Minibinder variants against a DUF4412 domain-containing protein

The target is a DUF4412 domain-containing protein from a Marinimicrobia bacterium.

Target sequence: MNANEGYLLNIKISQSHINQHFNSAGTLYYFQNKEYVFDSMKERITYKNGTIKTVNKVEKQIIYDSDIENNLNIFDLFSFKENRIEIKDSFIENEMQIIIFSLDDWGINAKMWTNPITGKPKRILINLSVDESISLDIISSKIASKMEVPIIDVNDYEIIDLRE

Starting binder sequence: GVVIYIDDEKAKRLLALLDEAEAKTKDEEIQKIIRRLRRLVGYKGKDISYRPLLEDFGIEGYVKRKNPEVLEILKRFEEELL

All structures and binding effects here are model predictions, and experiments might show otherwise.

The first variant makes the binder replacements Val3→Thr + Phe57→His. Val3 rests against target Glu59, and Phe57 sits among the target's Leu72, Asn73, Ile74, Ile108, Ile126, Leu128 and Ile134. Computed against the starting design, the pair is flat for binding. Thr3 hydrogen-bonds to Glu59, while His57 keeps Leu128 and hydrogen-bonds to target Glu132. Polar contacts may offset the lost hydrophobic ones. The start remains the working design.

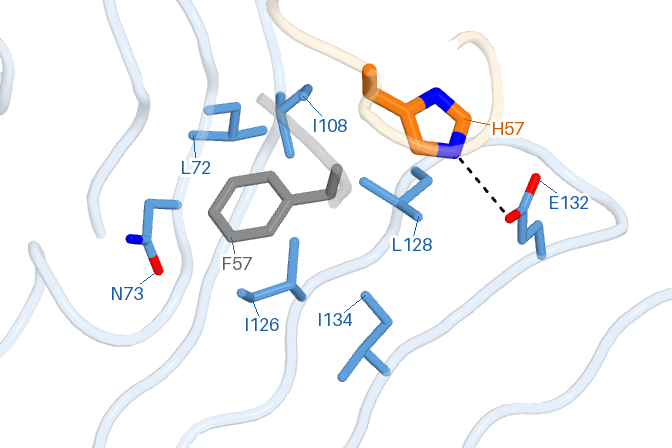
Phe57→His near target Leu72, Leu128, Glu132 and Ile134, with the old side chain gray, the new one orange and target residues blue. These views use one predicted model apiece and draw its polar contacts as dashes; some don't hold up in repeat predictions, and the text doesn't count them.

Next comes Ser49→Thr + Arg51→Asp. Ser49, on the binder's second strand, hydrogen-bonds to target Asn56 and the Gln61 backbone, and Arg51 forms a salt bridge with target Glu43. The pair is predicted to weaken binding greatly and is dropped. No reliable bound arrangement emerges. An aspartate facing Glu43 could be repelled, and a branched threonine could crowd the strand, but the two effects cannot be separated.

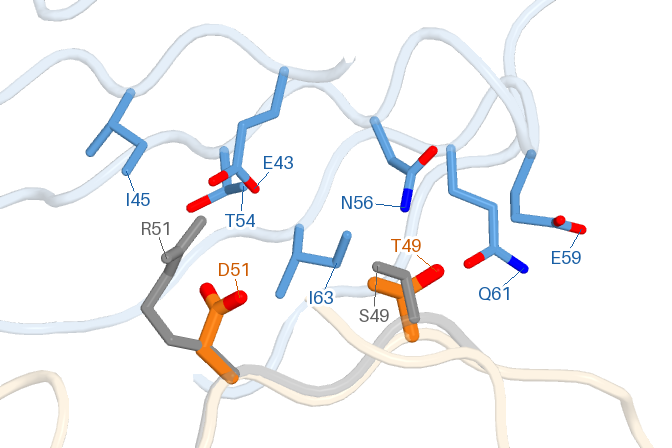
Ser49→Thr + Arg51→Asp laid onto the earlier pose, near target Glu43, Asn56 and Gln61.

Ile33→Glu + Arg39→Asp alters the binder's second helix, where Ile33 touches target Ile68 and Arg39 lies along target Leu162, Arg163 and Glu164, hydrogen-bonding to the backbone. With the working design as the baseline, the variant sharply lowers predicted affinity and is set aside. The model cannot place it with confidence. Both replacements bring negative charge to an acidic region, and either could be responsible.

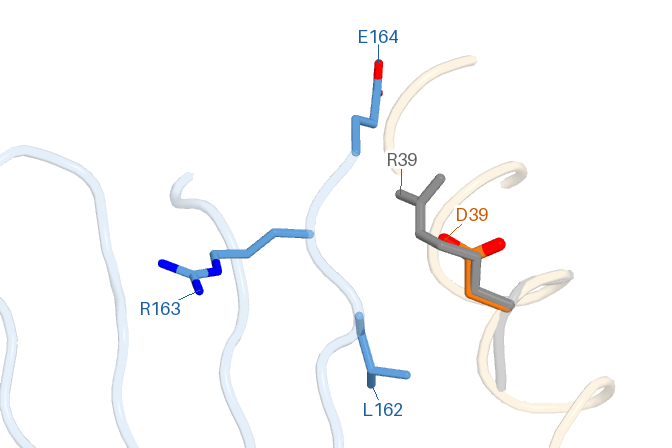
Arg39→Asp laid onto the earlier pose, beside target Leu162, Arg163 and Glu164.

Arg51→Lys changes only the loop residue that pairs with target Glu43. With it, the binder is expected to bind much as before. Lys51 makes the same salt bridge, so either positive side chain appears to serve. Arg51 stays.

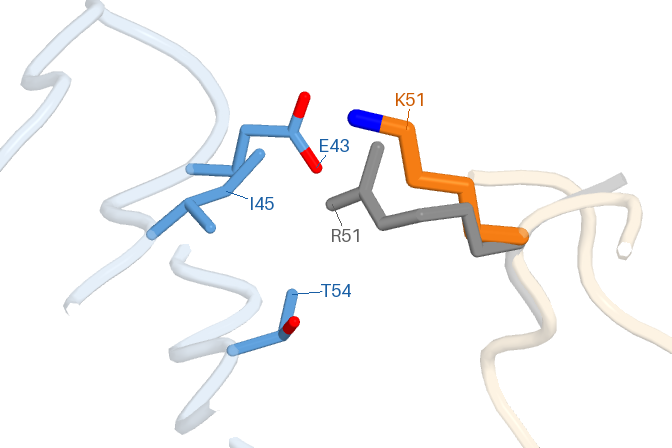
Arg51→Lys near target Glu43, Ile45 and Thr54.

In Pro52→Arg + Phe57→Ala, the proline has no persistent target contact, and the phenylalanine occupies the hydrophobic patch around target Leu128. Engineered into the working design, the pair preserves predicted binding and is not kept. Arg52 only grazes target His17 and Gln20. Ala57 touches Leu128 and makes a backbone hydrogen bond with target Leu72. Taken with the histidine variant, this suggests that the phenyl ring contributes less than its many neighbors imply.

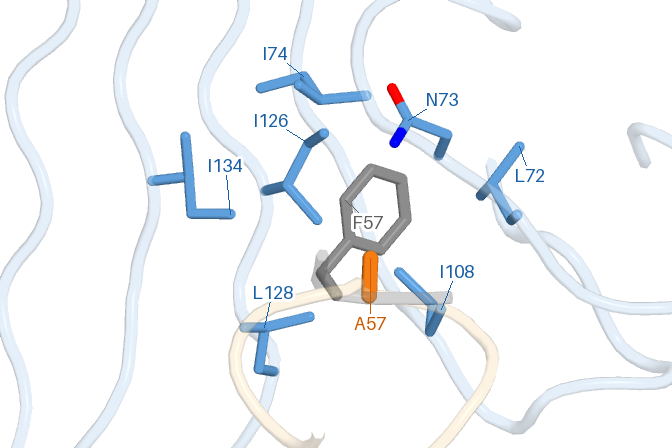
Phe57→Ala among target Leu72, Ile74, Ile108, Leu128 and Ile134.

The next variant is Arg36→Ile + Asp56→Ser. Arg36 lies against target Leu162 and forms a salt bridge with target Asp65, while Asp56 hydrogen-bonds to target Asn71. The computed outcome is flat for binding, and the working design stands. Ile36 contacts target Ile68 instead, and Ser56 keeps Asn71 and adds a hydrogen bond to the target's Leu72 backbone. The salt bridge seems dispensable, at least with these contacts in its place.

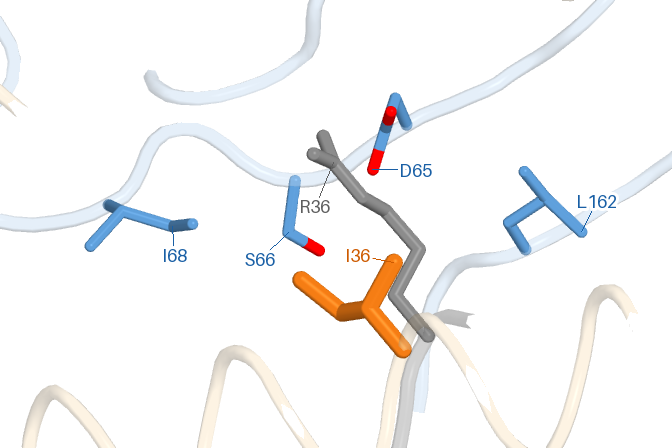
Arg36→Ile near target Asp65, Ser66, Ile68 and Leu162.

Arg36→Met + Glu60→Tyr replaces the same arginine, along with a third-helix glutamate that sits near the like charge of target Glu132. The pair strengthens predicted binding and becomes the working design. Met36 lies across target Asp65, Ser66 and Leu162. Tyr60 rests on target Leu128 and hydrogen-bonds to its backbone and to Glu132. Trading repulsion for a hydrogen bond is a plausible benefit, though methionine may share the credit. The gain comes even though binder Arg51 loses its salt bridge.

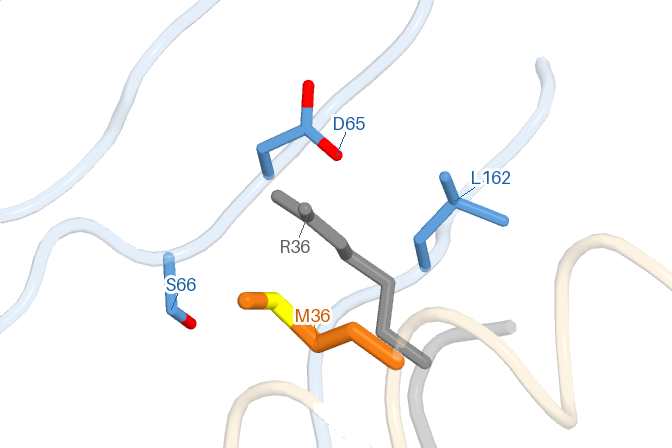
Arg36→Met against target Asp65, Ser66 and Leu162.

Gly61→Leu + Tyr62→His continues along the third helix, where Gly61 scarcely reaches target Ile108 and Tyr62 touches target Ile68. Relative to the working design, the pair raises predicted affinity and is carried forward. Leu61 meets target Leu128, His62 retains Ile68, and binder Leu54 and Glu55 gain backbone hydrogen bonds to target His17. Leucine probably adds hydrophobic contact and steadies the helix better than glycine, but neither replacement is tested alone.

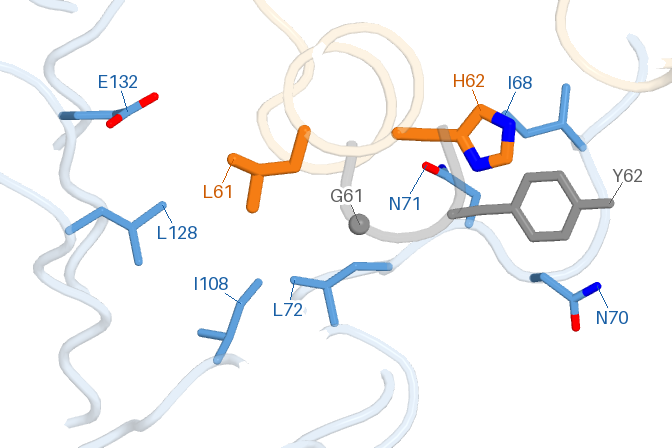
Gly61→Leu + Tyr62→His near target Ile68, Ile108 and Leu128.

Asp47→Glu lengthens a binder loop residue whose backbone hydrogen-bonds to target Gln61. With this replacement, the model suggests the binder may well bind more avidly, and it joins the working design. Glu47 keeps that bond, and nearby Ser49 gains hydrogen bonds to target Asn56 and Glu59. The new side chain's own contacts do not explain the gain, which may come from better seating of the adjoining strand.

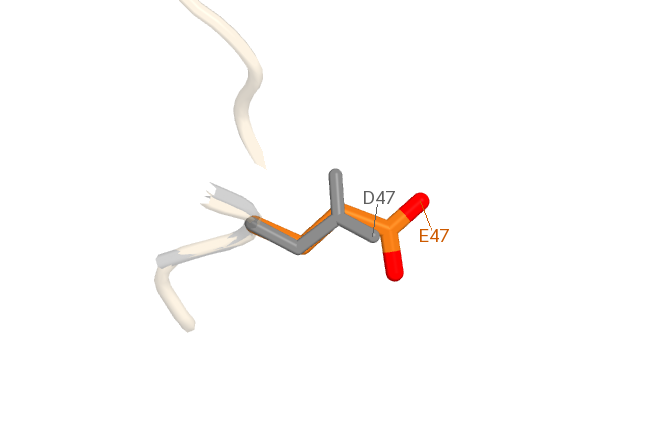
Asp47→Glu, with no target residue close enough to be drawn.

Lys46→Gly removes a binder side chain that lies against target Glu158 and forms a salt bridge with it. In the working design, this replacement greatly loosens predicted binding and is discarded. Gly46 has no lasting target contact, and Ser49 loses the bonds it had just gained. The missing charge pair is a likely cause, although glycine could also make the loop too flexible.

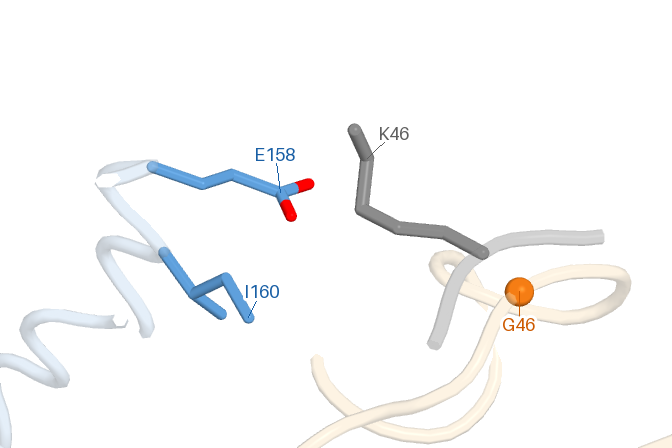
Lys46→Gly near target Glu158 and Ile160.

Lys46→Ile puts a bulky, uncharged side chain in place of the same Glu158 partner. Computed against the working design, it is strongly negative for binding, so Lys46 stays. Ile46 makes no stable target contact, the binder shifts, and the same Ser49 bonds disappear. Since glycine and isoleucine both fare badly, lysine's charge and reach probably matter more than bulk or loop stiffness.

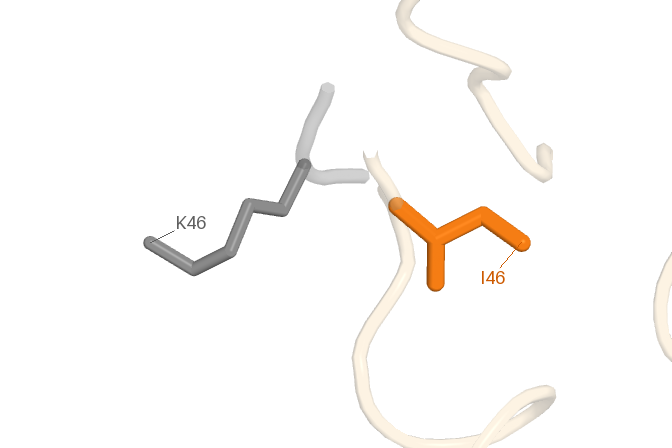
Lys46→Ile with the old binder laid onto the new pose and no target residue close enough to be drawn.

In Gly58→Leu + Tyr60→Arg, the glycine brushes target Asn71, Leu72 and Trp106, while the tyrosine now lies against target His17 and Ile18 and hydrogen-bonds to Glu132. The pair is predicted to weaken binding and is not adopted. Leu58 touches Leu72 and Arg60 forms a salt bridge with Glu132, but the binder shifts and its Leu54 loses the backbone bond to His17. Crowding by leucine or loss of the aromatic ring could outweigh the new charge pair.

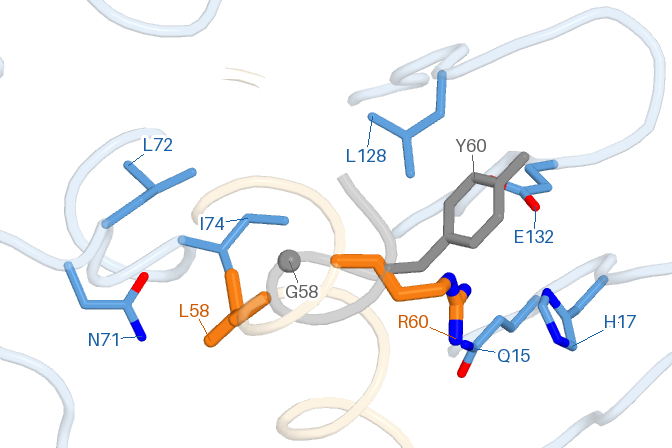
Gly58→Leu + Tyr60→Arg near target His17, Leu72 and Glu132.

Next is Arg39→Lys + Glu55→Gly. Arg39 contacts target Leu162 and the Arg163 backbone, while Glu55 touches target Phe22 and makes backbone hydrogen bonds to target Gln15 and His17. The variant keeps predicted affinity near baseline, and the working design is unchanged. Lys39 still touches Leu162 and bonds to the backbone of target Asp161 and Arg163, and Gly55 retains the Gln15 bond. Lysine seems able to stand in for arginine, and the Glu55 side chain appears to add little.

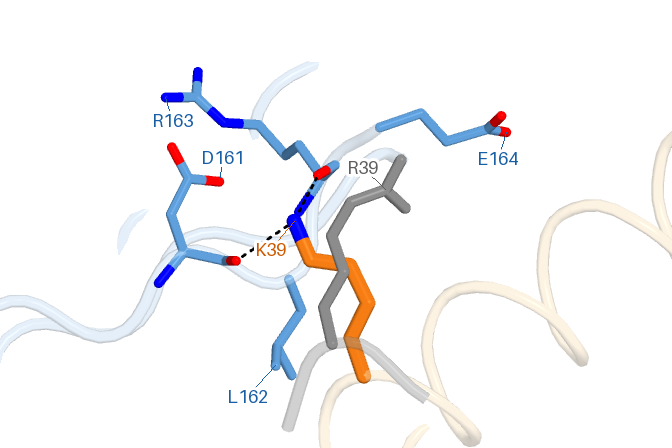
Arg39→Lys beside target Asp161, Leu162, Arg163 and Glu164.

Ser49→Ala removes the binder hydroxyl that hydrogen-bonds to target Asn56 and Glu59. The binder is expected to bind about as well as before, and serine is retained. Ala49 still nestles against both residues and keeps the backbone bond to target Gln61, though not the one to Asn56. A small side chain may be enough here, which also cautions against crediting the Glu47 gain to Ser49's hydrogen bonds.

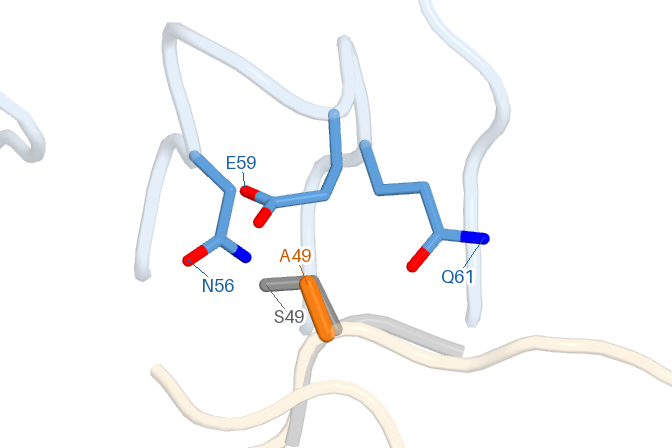
Ser49→Ala near target Asn56, Glu59 and Gln61.

Arg39→His revisits the binder arginine beside target Leu162 and Arg163. Introduced into the working design, it loosens predicted binding and is not kept. His39 still hydrogen-bonds to the backbone of both and touches Leu162 and target Glu164, so local contacts do not readily explain the loss. Together with the lysine and aspartate variants, the result suggests a preference for a long, positive side chain near the target's acidic end.

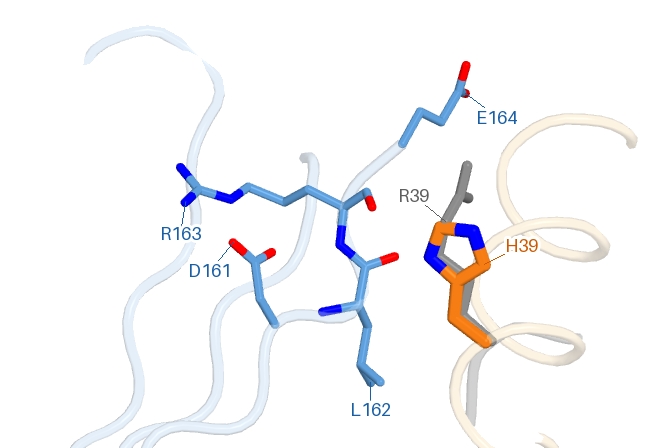
Arg39→His beside target Asp161, Leu162, Arg163 and Glu164.

The best design overall carries Arg36→Met + Asp47→Glu + Glu60→Tyr + Gly61→Leu + Tyr62→His. It is predicted to bind far better than the start, with a confidently modelled interface.

Final binder sequence: GVVIYIDDEKAKRLLALLDEAEAKTKDEEIQKIIRMLRRLVGYKGKEISYRPLLEDFGIYLHVKRKNPEVLEILKRFEEELL

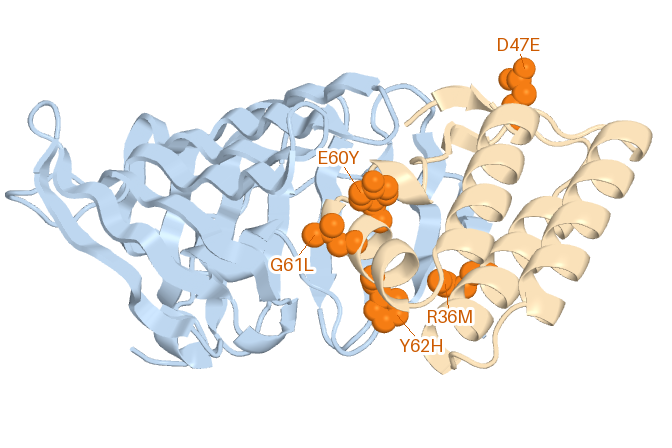
The whole final complex, with the target pale blue, the binder pale orange and side chains that differ from the start as orange spheres.

The predictions favor a binder that meets the target's acidic C-terminal stretch with long, positive side chains: lysine at binder position 46 facing target Glu158, and arginine or lysine at 39. Binder Met36, Leu40, Tyr43 and Ile48 cover target Ile160 and Leu162 in the model, though the last three were never varied. Along the strand that bonds to target Gln61, the predictions favor glutamate over aspartate at binder position 47 and accept serine or alanine at 49.

On the binder's third helix, they favor a neutral aromatic hydrogen-bond donor at 60 facing target Glu132 and a hydrophobic side chain at 61 on target Leu128. These arrived with Met36 and His62 respectively, so their individual shares are unknown. Binder positions 55 and 57 appear tolerant. The changes to avoid are glycine or isoleucine at 46, histidine at 39, and the pairs Glu33 with Asp39, Thr49 with Asp51, and Leu58 with Arg60.